Side-chain replacements in a minibinder against a DUF523 protein

The target is the DUF523 domain-containing protein from Aerophobetes bacterium.

Target sequence: MGSYVYAQGHSSKDSTFLLSHCLLNQKVRAERAYTSGVTQRLLGILSHYPVWLEQLPCPEFSFVGERGRKPKDEWENLRGFREHCSDLANEIEERIRELAERNAPFLLLSIARSPSCSSGQVYRGKRLVGGKGILVEELEKRVKLNFLEFDFRRVSWSLQRIEKCLKGLGEL

Starting binder: MDVDFSKMSLDEIAKNVVEFGQTGRDKYSYEEQMEYQDKFDKYLNSLPKETAVKVMQAIFLAAAKSTHENLKNSRSFRGRR

Folding the sequences together gives this model.
Amino acid sequence: MGSYVYAQGHSSKDSTFLLSHCLLNQKVRAERAYTSGVTQRLLGILSHYPVWLEQLPCPEFSFVGERGRKPKDEWENLRGFREHCSDLANEIEERIRELAERNAPFLLLSIARSPSCSSGQVYRGKRLVGGKGILVEELEKRVKLNFLEFDFRRVSWSLQRIEKCLKGLGEL
Amino acid sequence: MDVDFSKMSLDEIAKNVVEFGQTGRDKYSYEEQMEYQDKFDKYLNSLPKETAVKVMQAIFLAAAKSTHENLKNSRSFRGRR
């Protein structure tokens, strides 16, 4: 199970982007973080491509609400948080299975360095190390995923990669 | 760009933001685009947290609807729903 993450081919008109929650709802980010211009620029890119958009729940905001920044190791030690992520992963898996029934390819847009939503690196204490966010770990126990990681510290670069991906999916 | 988000309903704000993202680059100068962005940021930052989260969520839903409509119209695709 879980091999249905992204169909490659000529047409990608039915492709779905599964967005980490904060990418288009920055008001759920830790420590009231907000990066100006991302909403408008991302919408400008997305509006030119026929792609389904779906939004993942934010595991951190739905568990504690407004919060300071914590590294992954602190979230791992927070009682109940991994179980919360597991419950969310069950809901997300259910949606992925619905997409798979329709042969709808999908890609998860992850958030660089997020303790819950990163696909490549996370903080342990103050050290940035290889690893994935806790929600992403729980999802990968259930399904195979392909990622496109957004980095709020490298907005233009992230947006260029998103548009390049969309151009590849939208051809023919 | 003369926009006043405080006079708009939630749905109106969401549609406006999505439309600006879609066409603003072609319709407005860089300075006007920055003015729009600044107005939106100031409006959003003036709101209670719970309300700001709802505004951003409405924008996501409007964006999703817009891209889904593009999907339905760009090729002869007929999905089941």

Nothing here is measured experimentally; the structures and binding effects are all computational predictions.

The first candidate is H68L, in the binder's third helix. What it does, basically, is reduce predicted binding sharply. H68 rests against target W52 and hydrogen-bonds to the backbone of target L53, whereas the leucine version cannot be placed reliably on the target. Leucine offers greasy surface but no side-chain hydrogen bond, so losing that backbone link is a plausible cause. H68 stays.

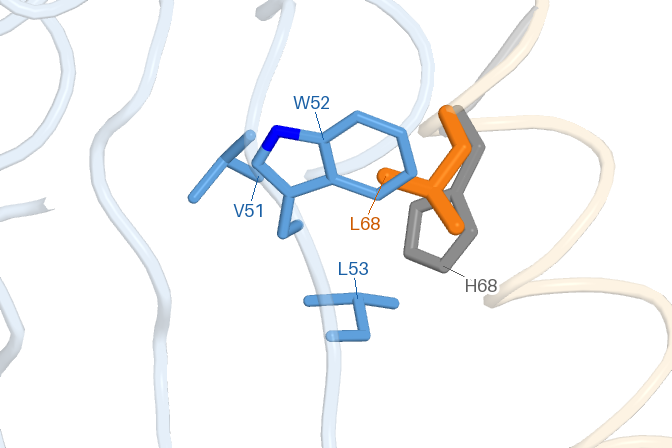
H68L overlaid on the starting pose, with the old side chain gray, the new one orange, and target V51, W52 and L53 blue. These views use one predicted model apiece and draw its polar contacts as dashes; some don't hold up in repeat predictions, and the text doesn't count them.

When G21A is introduced into helix 1, predicted binding improves greatly. The glycine only grazes target Q40, L43, G44 and S47. Alanine settles against Q40 and L43, and its backbone hydrogen-bonds to Q40. Further away, binder F60, A63 and H68 pick up target V5, L43 and A7, respectively. The methyl group probably fills a small gap against the target helix, and alanine also favors a helical backbone more than glycine does. This candidate becomes the running best.

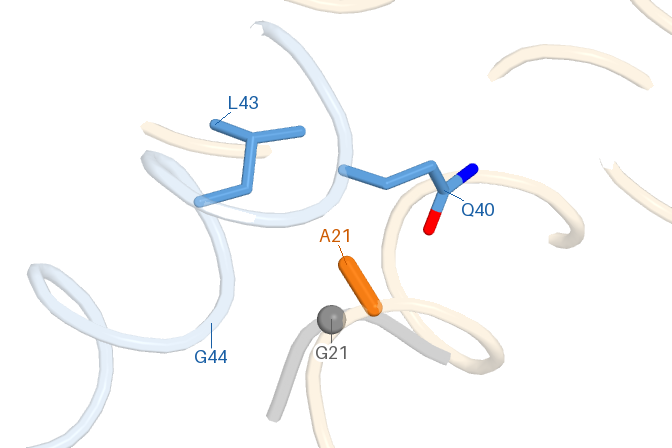
G21A beside target Q40, L43 and G44.

If the binder takes on Q22K in helix 1 and H68V in helix 3, its engagement with the target will likely be impaired. K22 keeps the glutamine's contact with target S47 and adds a backbone hydrogen bond to target H48. V68 still touches target W52 but gives up A7 and the bond to the L53 backbone. Binder Q57 also loses its bonds to target H21 and N25. New backbone links to the target from binder T67 and N70 apparently do not compensate. The replacements cannot be judged separately, and neither is kept.

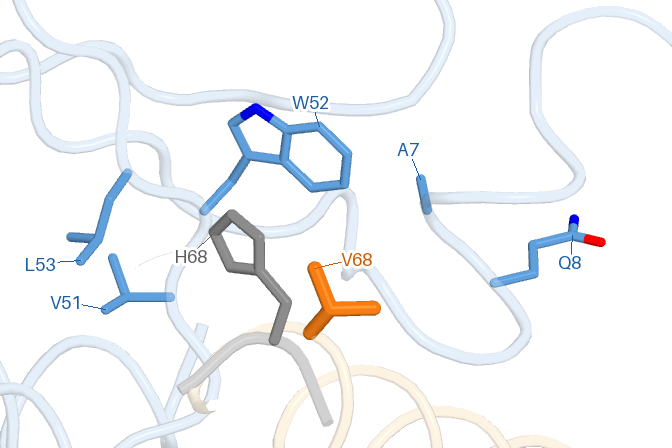
H68V with target A7, Q8, V51, W52 and L53.

Edited by T67E and L71V, both in helix 3, the binder is expected to bind much less strongly. In the running best, T67 lies against target L53, and L71 covers target D14, P50 and W52. The candidate has no dependable bound model. Putting a charge beside a leucine could be costly, as could shortening the side chain that reaches the proline and tryptophan. Both replacements are dropped.

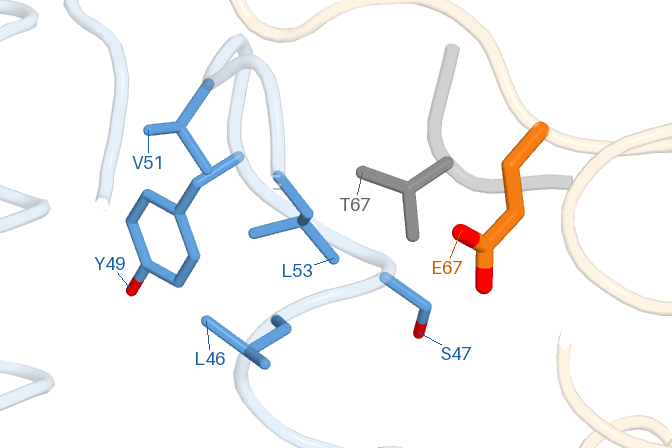
T67E overlaid on the earlier pose, near target L46, S47, V51 and L53.

The binder with Q37N in helix 2 and M56L in helix 3 underperforms the running best in the predictions. Residue 37 trades target G37 for Q40. L56 keeps the methionine's contacts with target N25 and K27 but no longer reaches T39, perhaps because branched leucine cannot extend as far. Binder Q57 also loses its bond to target H21. Either shortening could be responsible, and neither goes forward.

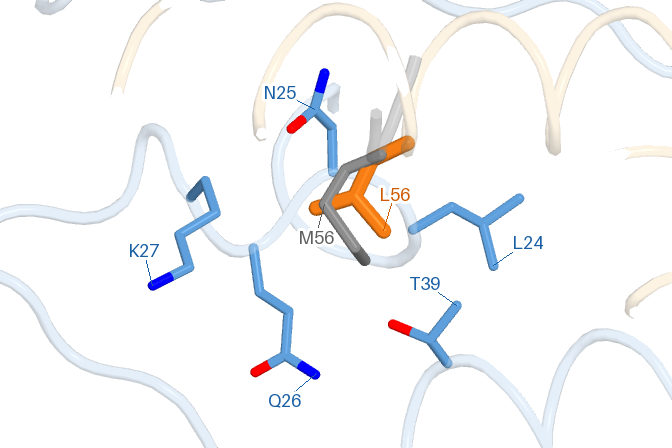
M56L with target N25, K27 and T39.

The predicted binding call for F20L in helix 1, together with H68L, is a large loss. Binder F20 only brushes target Q40, while H68 holds target A7, W52 and the L53 backbone. With both leucines present, no trustworthy complex emerges. H68L alone has a similar effect on the starting binder, which makes it the likelier cause, though the effect of F20L remains unknown. The pair is discarded.

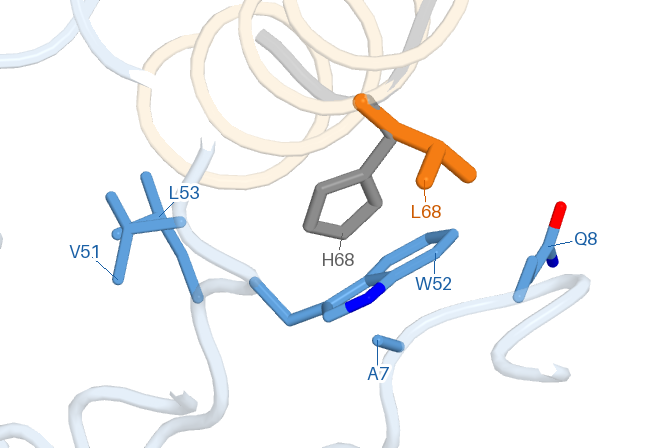
H68L overlaid on the earlier pose, near target A7, W52 and L53.

What L44F in helix 2 does is cut predicted binding heavily. Phenylalanine touches the same target residues as leucine, K27 and Y34, so the local contacts alone do not explain it. However, binder V53 loses its packing against target K27 and V28 and its backbone bond to N25. A reasonable inference is that the bulkier ring pushes the start of helix 3 away from this patch. L44 stays.

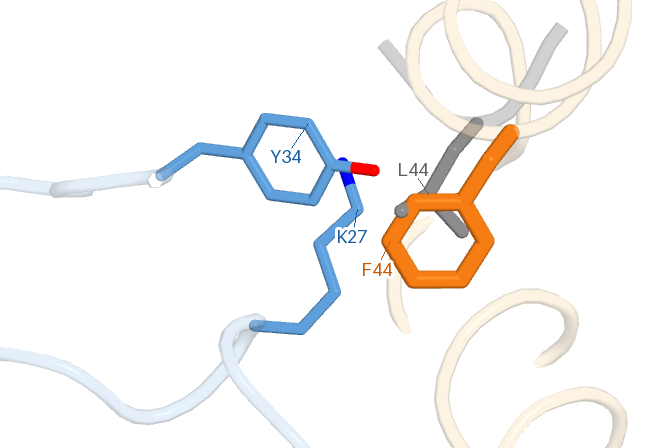
L44F beside target K27 and Y34.

When V53Q goes into helix 3 of the running best, modelled binding declines steeply. V53 nestles among target M1, K27, V28 and F61, with its backbone bonded to N25. The glutamine candidate finds no convincing position on the target. This largely nonpolar spot seems suited to a compact hydrophobic residue, and a longer amide would probably crowd it while shedding water for little return. Valine is retained.

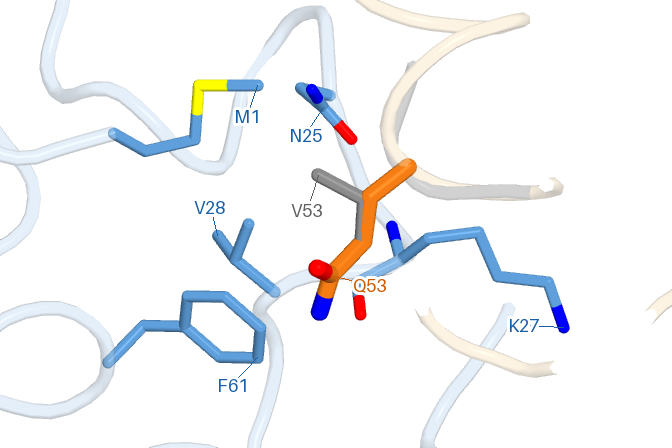
V53Q overlaid on the earlier pose, among target M1, N25, K27, V28 and F61.

If the binder takes on N70Q, later in helix 3, its engagement will likely be badly impaired. N70 hydrogen-bonds to the backbone of target S47, and with glutamine the whole binding arrangement becomes uncertain. The amide is the same but sits one carbon further out, which may spoil the geometry. That bond alone hardly explains so large an effect. N70 stays.

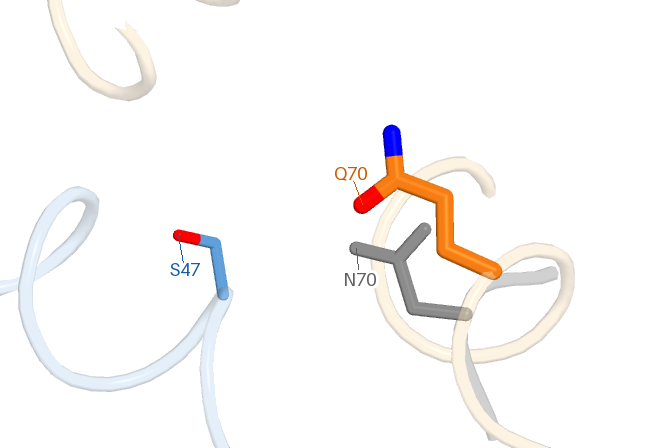
N70Q overlaid on the earlier pose, next to target S47.

With Q37L in helix 2 and Q57L in helix 3, the binder is predicted to bind far less strongly. Binder Q37 simply leans on target G37, but Q57 touches target M1 and hydrogen-bonds to H21, N25 and Q55. There is no reliable structure for the double replacement. Leucine cannot satisfy those polar partners, so Q57L is the natural suspect, although it is not tested alone. Both glutamines remain.

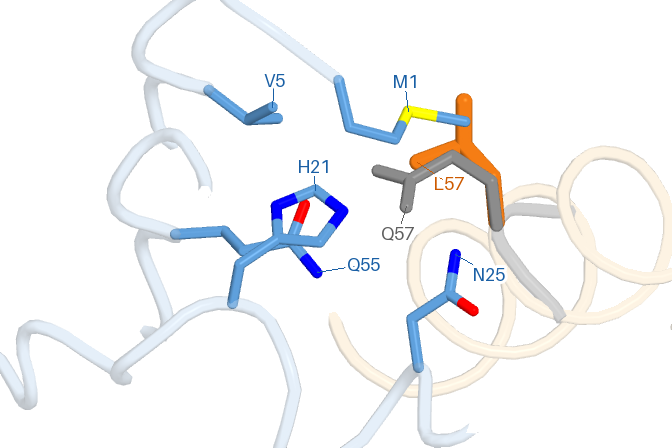
Q57L overlaid on the earlier pose, with target M1, H21, N25 and Q55.

The binder with F20Y in helix 1 and T67F in helix 3 is computed to outbind the running best. Y20 lies against target Q40, which phenylalanine only skims. Where T67 reaches just target L53, F67 spreads across L43, L46, S47 and L53, and an aromatic ring is a sensible cover for that leucine-rich surface. Binder V17 gains target Q40 and binder K72 gains target W52. Binder N70 loses its bond to target S47, so that bond appears dispensable. Credit belongs to the pair, and both join G21A in the running best.

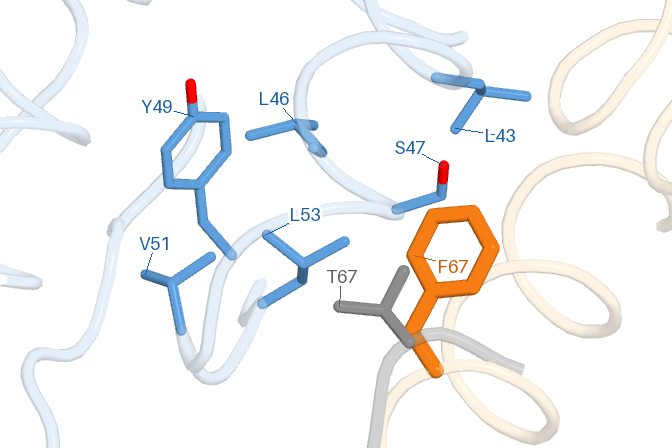
T67F with target L43, L46, S47 and L53.

For F67G, the predicted call is a large loss. Removing the ring removes its packing against the target leucines, leaving a backbone-to-backbone hydrogen bond with target S47. The binder shifts, its V17 leaves target Q40, and its D41 loses the bond to target S36. This single replacement supports a real role for F67, although glycine may also loosen the helix. F67 is kept.

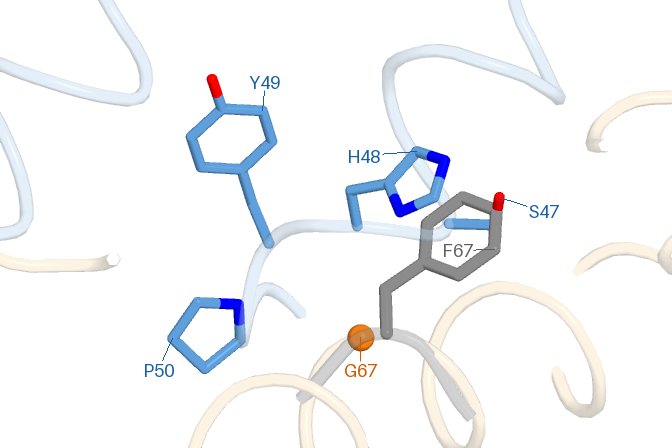
F67G with the earlier binder overlaid on the new pose, near target S47, H48, Y49 and P50.

What L61I in helix 3 does, basically, is leave predicted binding about where it is. Leucine and isoleucine each make only glancing contact with target V5. Exchanging similar hydrophobic residues at the fringe of the interface presumably changes little that the target can feel. The running best keeps L61.

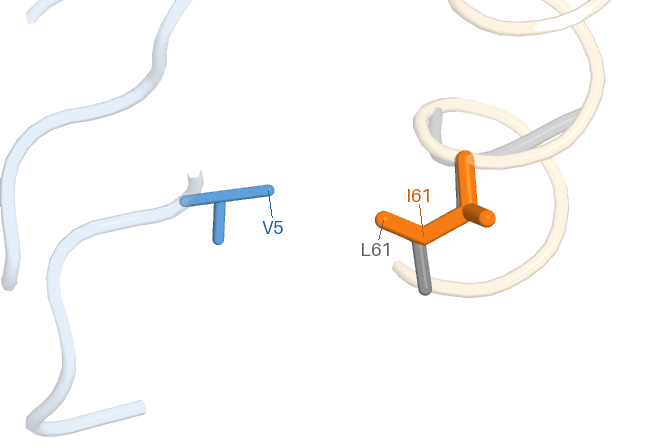
L61I beside target V5.

When D41N in helix 2 and K49E in helix 3 are introduced, expected binding falls sharply. D41 sits against target Y34 and hydrogen-bonds to Y34 and S36, while K49 bonds to the backbone of target K27. The candidate yields no credible bound arrangement. Glutamate might seem attractive because K49 lies near positively charged target R32. However, it cannot donate a hydrogen bond to a backbone carbonyl, and it may repel target E66, the lysine's salt-bridge partner in the starting design. Neutralizing D41 could also weaken its bonds. Neither replacement is adopted.

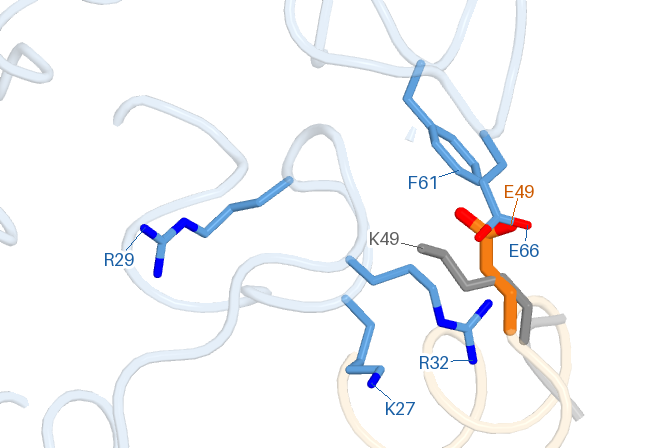
K49E overlaid on the earlier pose, near target K27, R29, R32 and E66.

The binder with F40L in helix 2 and K49Q in helix 3 falls far short of the running best in predicted binding. Binder F40 hardly meets target Y34 and Q40, whereas L40 makes fuller contact with Q40. Q49 rests against target K27 and F61 but lacks the lysine's bond to the K27 backbone. The binder moves, and its V17, Y20 and A21 all come off target Q40. Removing the like charge near target R32 is evidently not enough here, though either replacement could drive the shift. Both are set aside.

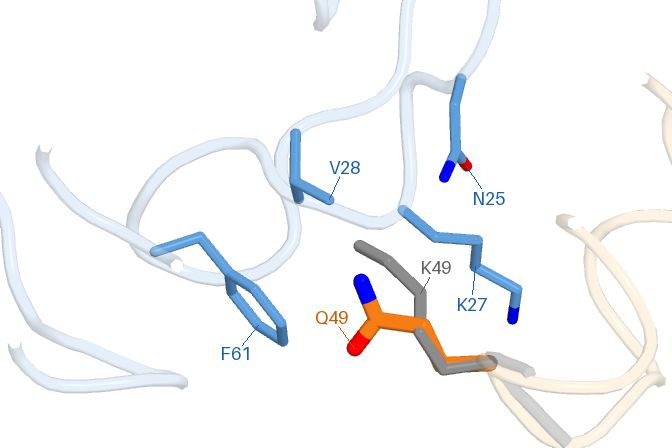
K49Q with the earlier binder overlaid on the new pose, near target N25, K27, V28 and F61.

If the binder takes on F60W in helix 3, its engagement will likely be more or less preserved. Both rings contact target L19, L24, L53 and Q55. Tryptophan adds target L43 and E54 but gives up V5, while binder Y20, V53 and M56 lose target Q40, M1 and K27, respectively. The site seems to have room for the larger ring, with gains and losses roughly cancelling. F60 stays.

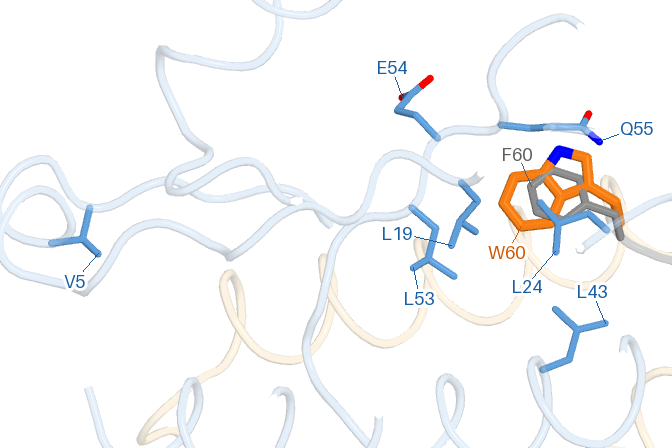
F60W among target V5, L19, L24, L43, L53, E54 and Q55.

The best design overall carries F20Y, G21A and T67F. It has a confidently modelled interface and is predicted to bind far better than the starting binder.

Final binder: MDVDFSKMSLDEIAKNVVEYAQTGRDKYSYEEQMEYQDKFDKYLNSLPKETAVKVMQAIFLAAAKSFHENLKNSRSFRGRR

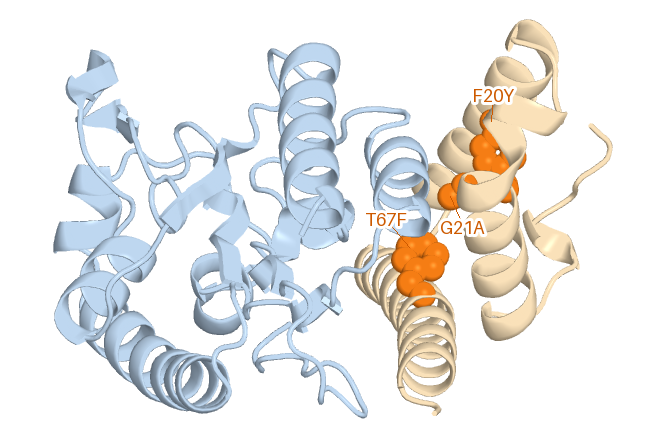
The final complex, with the target pale blue, the binder pale orange, and the side chains that differ from the start as orange spheres.

For this target, the predictions favor a binder whose third helix supplies most of the hydrophobic packing. That means a compact valine at 53, phenylalanine or tryptophan at 60, and phenylalanine at 67 over target L43, L46 and L53. M56 and L71 are worth keeping, though they are tested only in paired replacements. On the other helices, the predictions favor alanine over glycine at 21, tyrosine at 20 in combination with F67, and leucine over a bulkier ring at 44.

They also favor keeping the binder's polar anchors: H68 to the target L53 backbone and, on evidence from paired replacements, Q57 to target H21, N25 and Q55, D41 to target Y34 and S36, and K49 to the target K27 backbone. The binder changes to avoid are swapping these anchors for side chains that cannot bond in the same way, putting glutamine at 53 or 70, and stripping the side chain from 67.